Q: The target is a peptidase S24/S26A/S26B/S26C domain-containing protein from Actinomycetes: MRFFAARVSGPSMVPTLRSGDLILARRTTSARPGDVVVARFRSRPDLLVVKRVVRAEAGGWWLVSDNGLTSDDSRAYGVADVVGRVIARYWPSPRSVMRHKGTGVTEP

The starting binder is a nanobody: QVQLVESGGGSVQAGGSLRLSCAASGVTDSIYLMGWFRQAPGKQREFVAAIVVENGSTYYADSVKGRFTITRDNAKNTMYLQMDSLKPEDTAVYYCNALVVSRTDNVYNYWGQGTQVTVSS

A model of the two together, with the target as the first chain:
């Protein structure tokens, strides 16, 4: 199972992703700065989240929300483990989910 | 390179049913999602339903949930949309889509040419 789909919940990735969006992620435990990932905070192992990678830290990843009005990310919960890298949004319309600017991410 | 051909569109009275098919051909082993979208005149194309190829999980727009069913025949690379309890508001051109991911994680969308569904009151 190289990929999985998920629904985005909550506003933390606005404007990149909105609550209810259907996304496709590549199953992986690794990431690069600027990737959008599906992950679990080590402090909240039953919570699956979608966030943007800032850096590697302590054998895991420091993540932030794209929505500047939220801080329900590593600022609150610390280091996370990546479950997958978000590569596309399929609903409301199919589009690539871009890595942070300057990374060379290909649009559909 | 993926080619998609829709079929099964037509005219039906409200409350009726239609079954759409989308046959995929070409290099189909990298298709990870397939779905149906529709576009009514003067409106933007909107999502209807999707199926994850690998595990068969399905997703529906709220407006069609409980009335439409998406399925896929893996052996034939064919996706279906069973549309029951049709309403005039379902009138649109229906497009199938296949989402392909390359080995380098480039994302490509392939679209069919569309099939017309017309629901009269």
């Amino acid at each position: 199972m190289r990929f999985f789909a998920a629904r985005v919940s909550g506003p933390s990735m606005v404007p990149t992703l909105r609550s209810g969006d259907l996304i496709l992620a590549r199953r992986t435990t690794s990431a690069r700065p600027g990737d959008v990932v599906v992950a679990r905070f080590r402090s909240r192992p039953d919570l699956l989240v979608v966030k943007r990678v800032v850096r590697a830290e302590a054998g895991g990843w420091w993540l932030v929300s794209d929505n500047g009005l939220t801080s329900d990310d590593s600022r609150a919960y610390g280091v996370a483990d990546v479950v997958g890298r978000v590569i596309a949004r399929y609903w409301p319309s199919p589009r690539s989910v871009m890595r942070h600017k300057g990374t060379g991410v290909t649009e559909p | 390179q993926v080619q998609l051909v829709e079929s099964g569109g037509g005219s039906v009275q409200a409350g009726g049913s239609l079954r759409l098919s989308c046959a995929a051909s070409g290099v189909t082993d990298s298709i990870y999602l397939m779905g149906w979208f529709r576009q009514a005149p003067g409106k933007q194309r909107e999502f209807v339903a999707a199926i994850v190829v690998e595990n068969g999980s399905t997703y529906y727009a709220d407006s069609v949930k409980g009335r439409f069913t998406i399925t896929r025949d893996n052996a034939k690379n064919t996706m279906y949309l069973q549309m029951d309890s049709l309403k005039p508001e379902d009138t649109a051109v229906y497009y199938c889509n296949a989402l392909v991911v390359s080995r380098t994680d480039n994302v490509y969308n392939y679209w069919g040419q569309g099939t017309q569904v017309t629901v009269s009151s």

Where do they meet?

A: On several target strands and nearby loops. Numbering each chain sequentially, target Tyr90 is surrounded by binder Leu33, Phe37, Phe47, Ala50, Asn97 and Leu99. The binder's CDR1 and CDR2 loops reach the target's N-terminus, while CDR3 meets target Ile87, Arg26 and Arg85. All structures are predicted, and binding effects come from their computed interface scores, not measurements.

Q: With that nanobody as the baseline, what does tyrosine 59 to glycine do?

A: The variant ranks about the same. This CDR2 tyrosine rests against target Ala5 and Leu22, whereas glycine only grazes target Arg7. Other contacts shift too, without clearly explaining why losing the ring is tolerated.

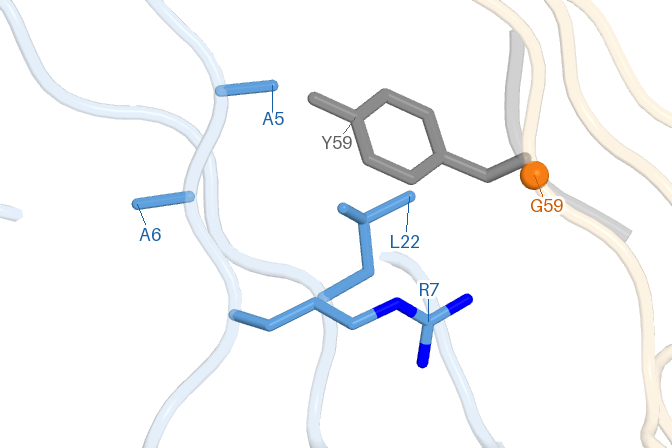
Tyrosine 59 to glycine, with the old side chain gray, the new residue orange, and target Ala5, Arg7 and Leu22 blue. Only one of the repeated predictions is pictured each time, with dashes for its possible hydrogen bonds; the text follows the consensus of the predictions, so the two can differ.

Q: And valine 107 to glycine?

A: It ranks lower. The CDR3 valine covers target Ile87 and Ala88, while glycine cannot be placed reliably. Lost hydrophobic contact or a looser loop may be responsible.

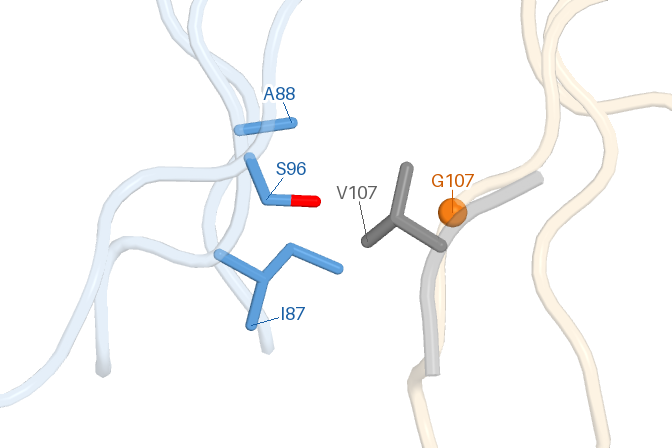
Valine 107 to glycine, with target Ile87, Ala88 and Ser96.

Q: What about glutamate 54 to tyrosine?

A: The edit is predicted to be harmless, but the baseline stays. Both residues touch target Met1 from CDR2. Tyrosine gives up a hydrogen bond to the backbone of target Arg2, suggesting that bond is dispensable.

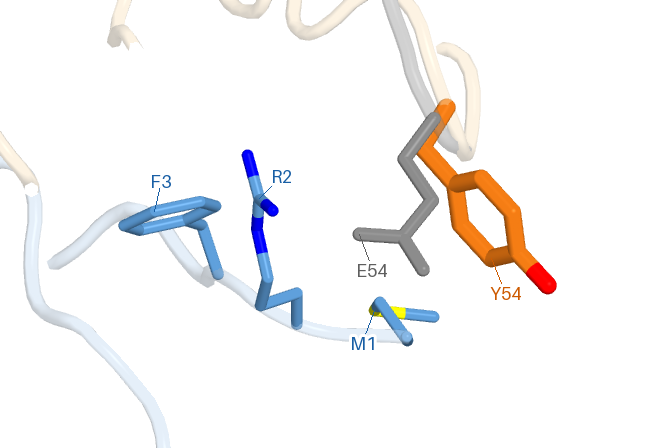
Glutamate 54 to tyrosine, with target Met1, Arg2 and Phe3.

Q: Asparagine 106 to histidine?

A: The ranking hardly moves. Neither residue makes a lasting target contact from this CDR3 position, which probably explains the indifference.

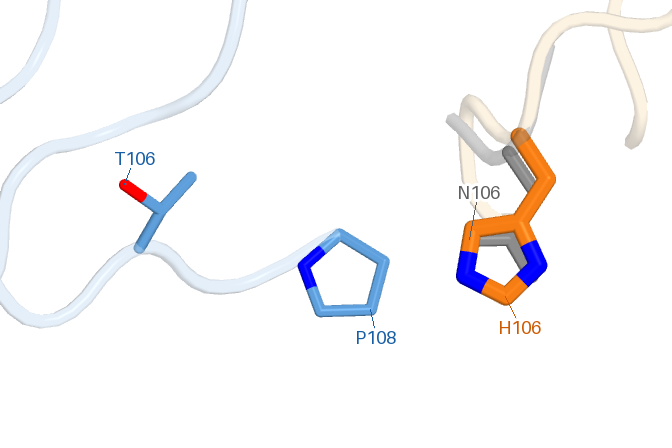
Binder asparagine 106 to histidine, with target Thr106 and Pro108.

Q: How does leucine 99 to alanine fare?

A: About level with the baseline, so leucine stays. Alanine still reaches target Tyr90 from CDR3, which may suffice. Meanwhile, binder Tyr32 trades its contacts with target Arg2 for Phe4 and Ala5.

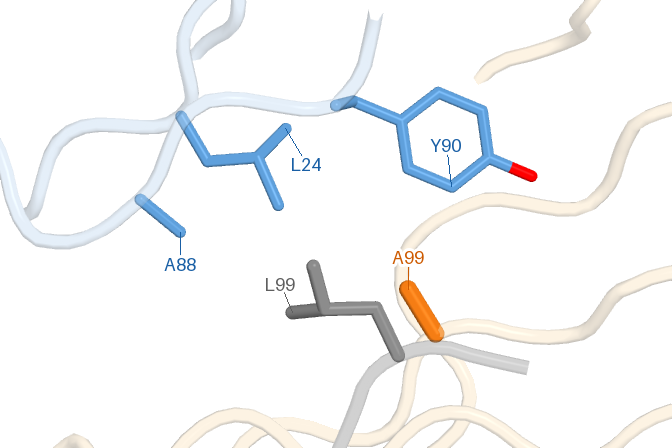
Leucine 99 to alanine, with target Leu24, Ala88 and Tyr90.

Q: And tyrosine 32 to glutamine?

A: It ranks far higher and becomes the baseline. The CDR1 tyrosine touches target Arg2 and Phe3 and hydrogen-bonds to the arginine. Glutamine keeps only the Phe3 contact, while the backbone of binder Ser102 gains a hydrogen bond to target Arg26. A slimmer side chain may let the loops settle better, though the contacts do not fully explain so large a gain.

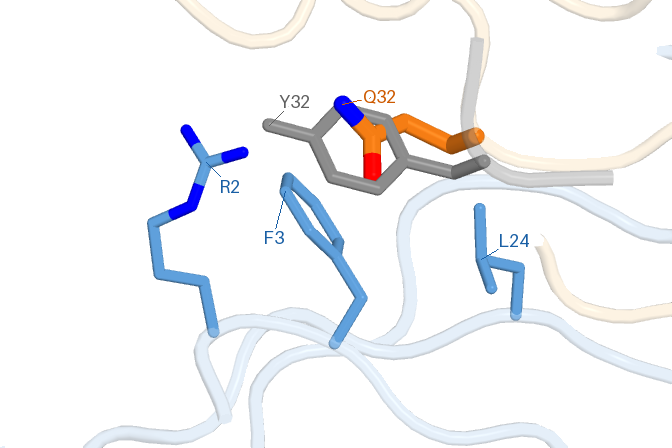
Tyrosine 32 to glutamine, with target Arg2, Phe3 and Leu24.

Q: What happens with aspartate 105 to alanine?

A: That variant is far inferior by the score. The CDR3 aspartate forms salt bridges with target Arg26 and Arg85 and touches Ile87. Alanine merely brushes Arg85, and binder Ser102 loses its hydrogen bond. Leaving two arginines without their negative partner is the likely cost.

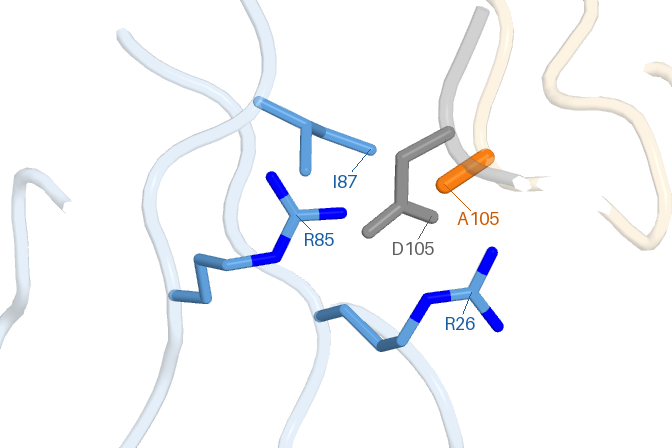
Aspartate 105 to alanine, with target Arg26, Arg85 and Ile87.

Q: Tyrosine 59 to methionine?

A: This is predicted to be harmful. Methionine preserves the contacts with target Ala5 and Leu22, so these do not explain the drop. Elsewhere, binder Ser102 loses its bond to target Arg26.

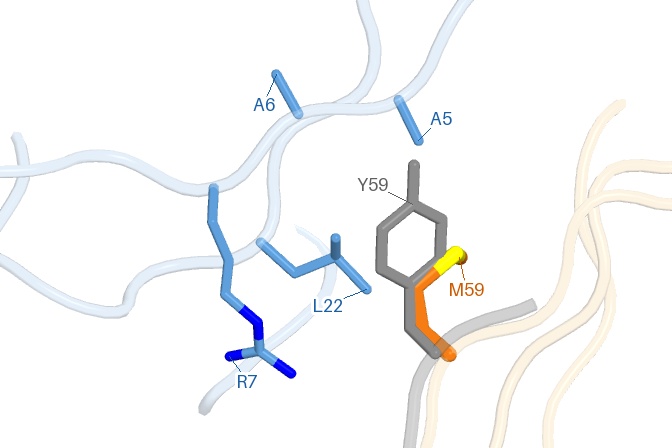
Tyrosine 59 to methionine, with target Ala5, Arg7 and Leu22.

Q: And tyrosine 59 to serine?

A: It also ranks lower. Serine keeps target Leu22 but loses Ala5. Size alone is a doubtful explanation, because glycine is tolerated here, albeit on the earlier baseline.

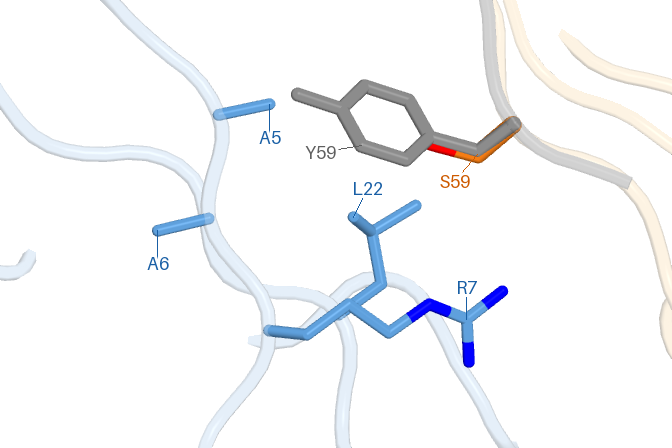
Tyrosine 59 to serine, with target Ala5, Arg7 and Leu22.

Q: What does aspartate 105 to glutamine do?

A: The variant ranks below the baseline. A hydrogen bond to target Arg85 replaces the salt bridges, and binder Ser102 again loses its bond. Together with alanine, this suggests that polarity only partly substitutes for negative charge.

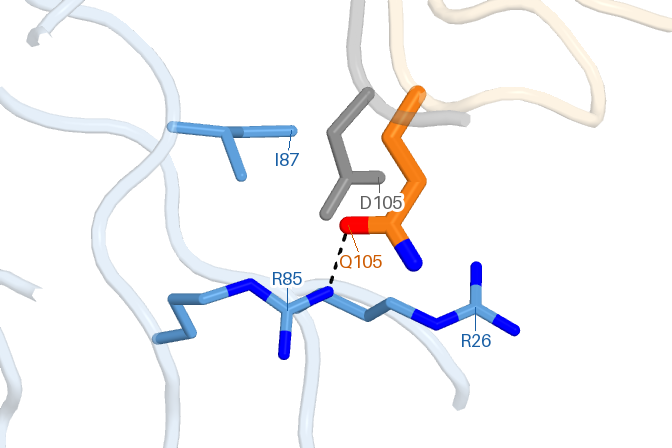
Aspartate 105 to glutamine, with target Arg26, Arg85 and Ile87.

Q: How about asparagine 109 to phenylalanine?

A: It is superior by the score and joins Gln32 in the baseline. The CDR3 asparagine touches only target Pro94, while phenylalanine also reaches Tyr90 and Arg95. An aromatic ring suits those rings and arginine's hydrocarbon stem, which may outweigh losses elsewhere, including binder Ser102's hydrogen bond.

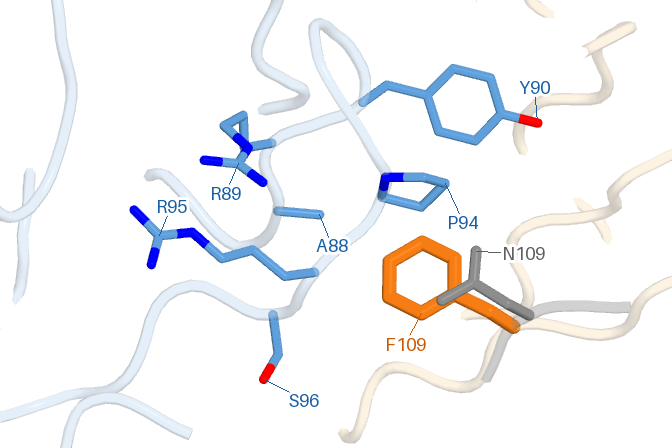
Asparagine 109 to phenylalanine, with target Tyr90, Pro94 and Arg95.

Q: Glutamate 54 to tryptophan?

A: The rank is essentially unchanged, so glutamate stays. In this baseline it forms a salt bridge with target Arg2 and hydrogen-bonds to the backbone of Arg2 and Phe3. Tryptophan instead lies against target Met1, Phe3, Phe4 and Leu24, apparently an even exchange of polar for hydrophobic contact.

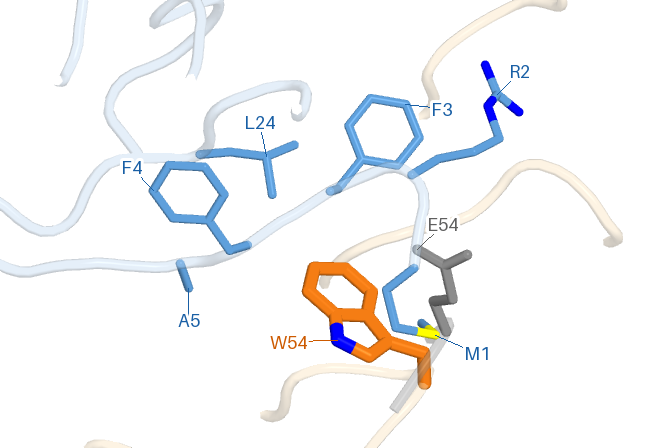
Glutamate 54 to tryptophan, with target Met1, Arg2, Phe3, Phe4 and Leu24.

Q: And phenylalanine 109 to tryptophan?

A: The edit is predicted to be harmful. Tryptophan retains target Pro94 and Arg95 but loses Tyr90, and binder Leu99 parts from target Leu24. The larger ring may fit this space less well.

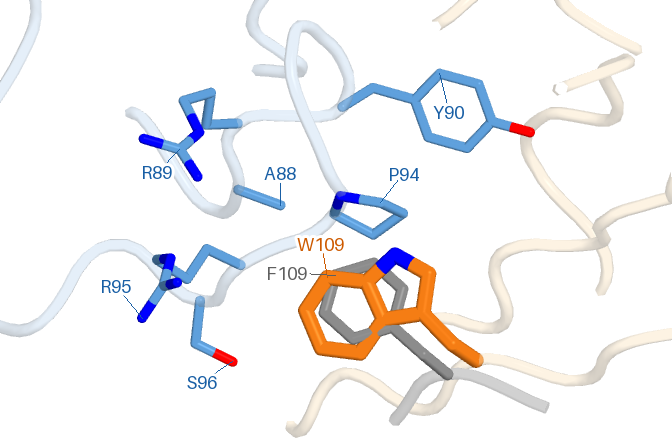
Phenylalanine 109 to tryptophan, with target Tyr90, Pro94 and Arg95.

Q: What about valine 101 to glutamine?

A: It ranks lower. This CDR3 valine sits against target Phe3 and Ile87. Glutamine keeps Ile87 and hydrogen-bonds to target Arg26 but loses Phe3, suggesting that hydrophobic fit matters more here than an added polar bond.

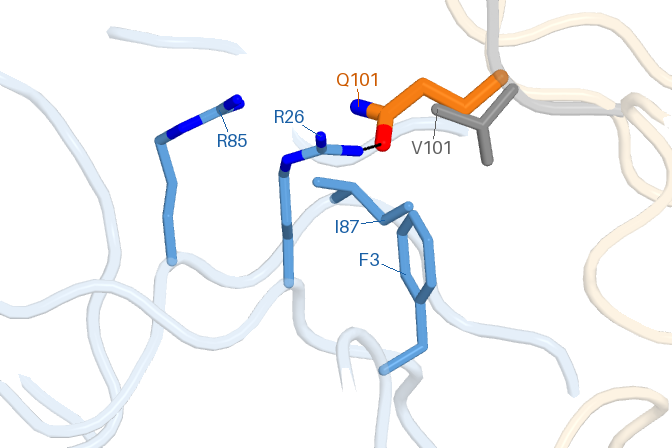
Valine 101 to glutamine, with target Phe3, Arg26 and Ile87.

Q: Glutamine 32 to glutamate?

A: It is comparable by the score, and glutamine stays. Both touch target Phe3. Glutamate gains a salt bridge to target Arg2 as binder Glu54 loses its own, so the arginine seems simply to change partners.

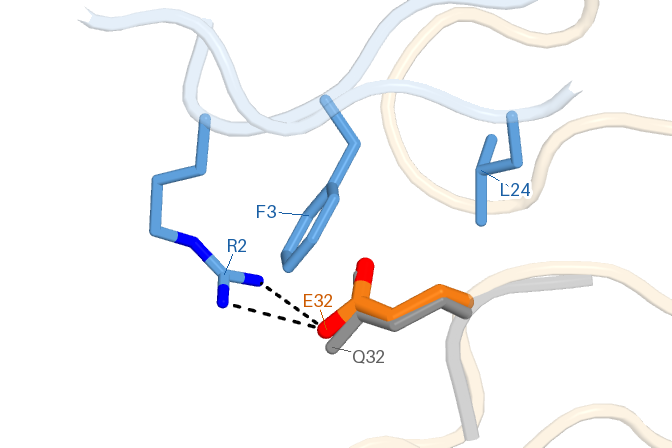
Glutamine 32 to glutamate, with target Arg2, Phe3 and Leu24.

Q: How does valine 101 to arginine fare?

A: It ranks far lower. Arginine keeps target Phe3, loses Ile87 and brings a positive charge close to target Arg26. Repulsion probably compounds the lost hydrophobic contact.

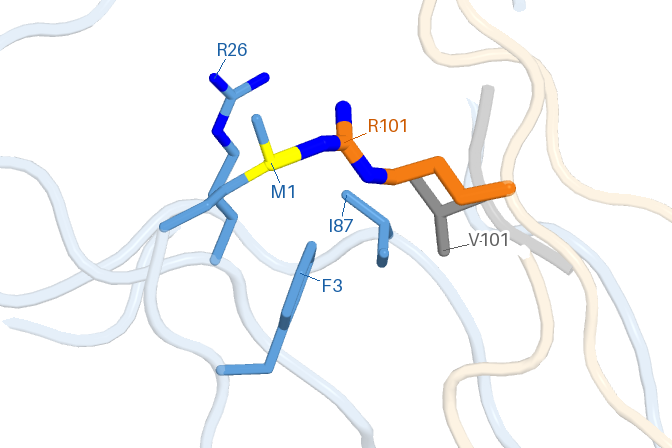
Valine 101 to arginine, with target Phe3, Arg26 and Ile87.

Q: And valine 107 to proline?

A: This edit is predicted to be helpful and is carried forward. Valine touches only target Ile87 in this baseline, while proline adds Ala88 and Ser96. Its ring may also steady CDR3, which would fit the opposite result with flexible glycine.

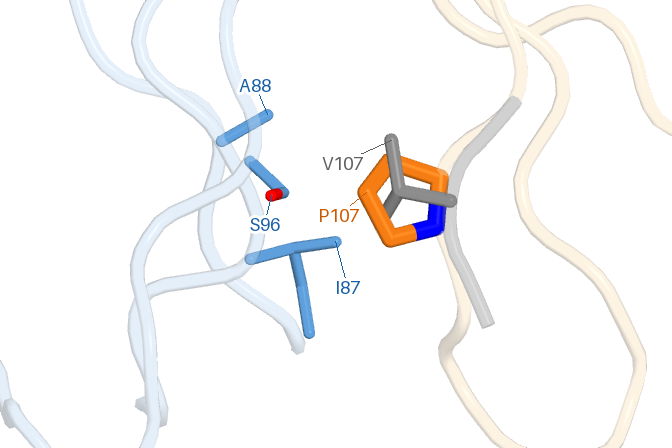
Valine 107 to proline, with target Ile87, Ala88 and Ser96.

Q: Which design is best overall?

A: The one combining tyrosine 32 to glutamine, asparagine 109 to phenylalanine and valine 107 to proline. It ranks far higher than the start, with a confidently predicted interface. Its sequence is: QVQLVESGGGSVQAGGSLRLSCAASGVTDSIQLMGWFRQAPGKQREFVAAIVVENGSTYYADSVKGRFTITRDNAKNTMYLQMDSLKPEDTAVYYCNALVVSRTDNPYFYWGQGTQVTVSS

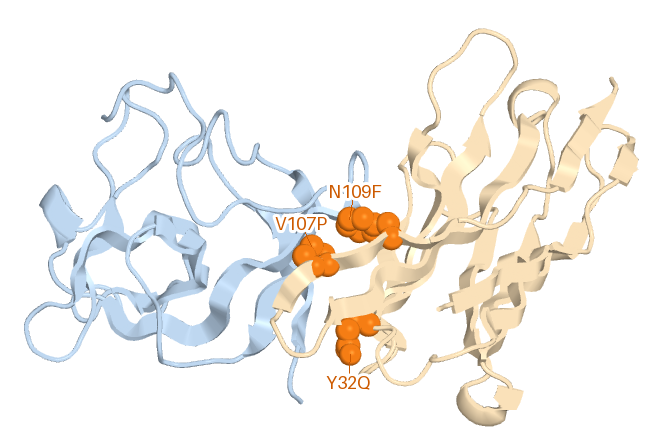
The final complex, with the target pale blue, the binder pale orange and the side chains that differ from the start as orange spheres.

Q: What does this target want from a binder?

A: The predictions favor a largely hydrophobic enclosure for target Tyr90, with hydrogen bonds from binder Gly35 and Asn97. In CDR3, they favor a negative charge at 105 facing target Arg26 and Arg85, a compact hydrophobic residue at 101 against target Phe3 and Ile87, proline at 107, and phenylalanine at 109 spanning target Tyr90, Pro94 and Arg95.

Elsewhere on the binder, they prefer glutamine or glutamate to tyrosine at 32, and nothing tried beats tyrosine at 59. Positions 54, 99 and 106 tolerate the edits tried. The predictions argue against neutralizing 105, a long polar or positive side chain at 101, glycine at 107, tryptophan at 109, and methionine or serine at 59.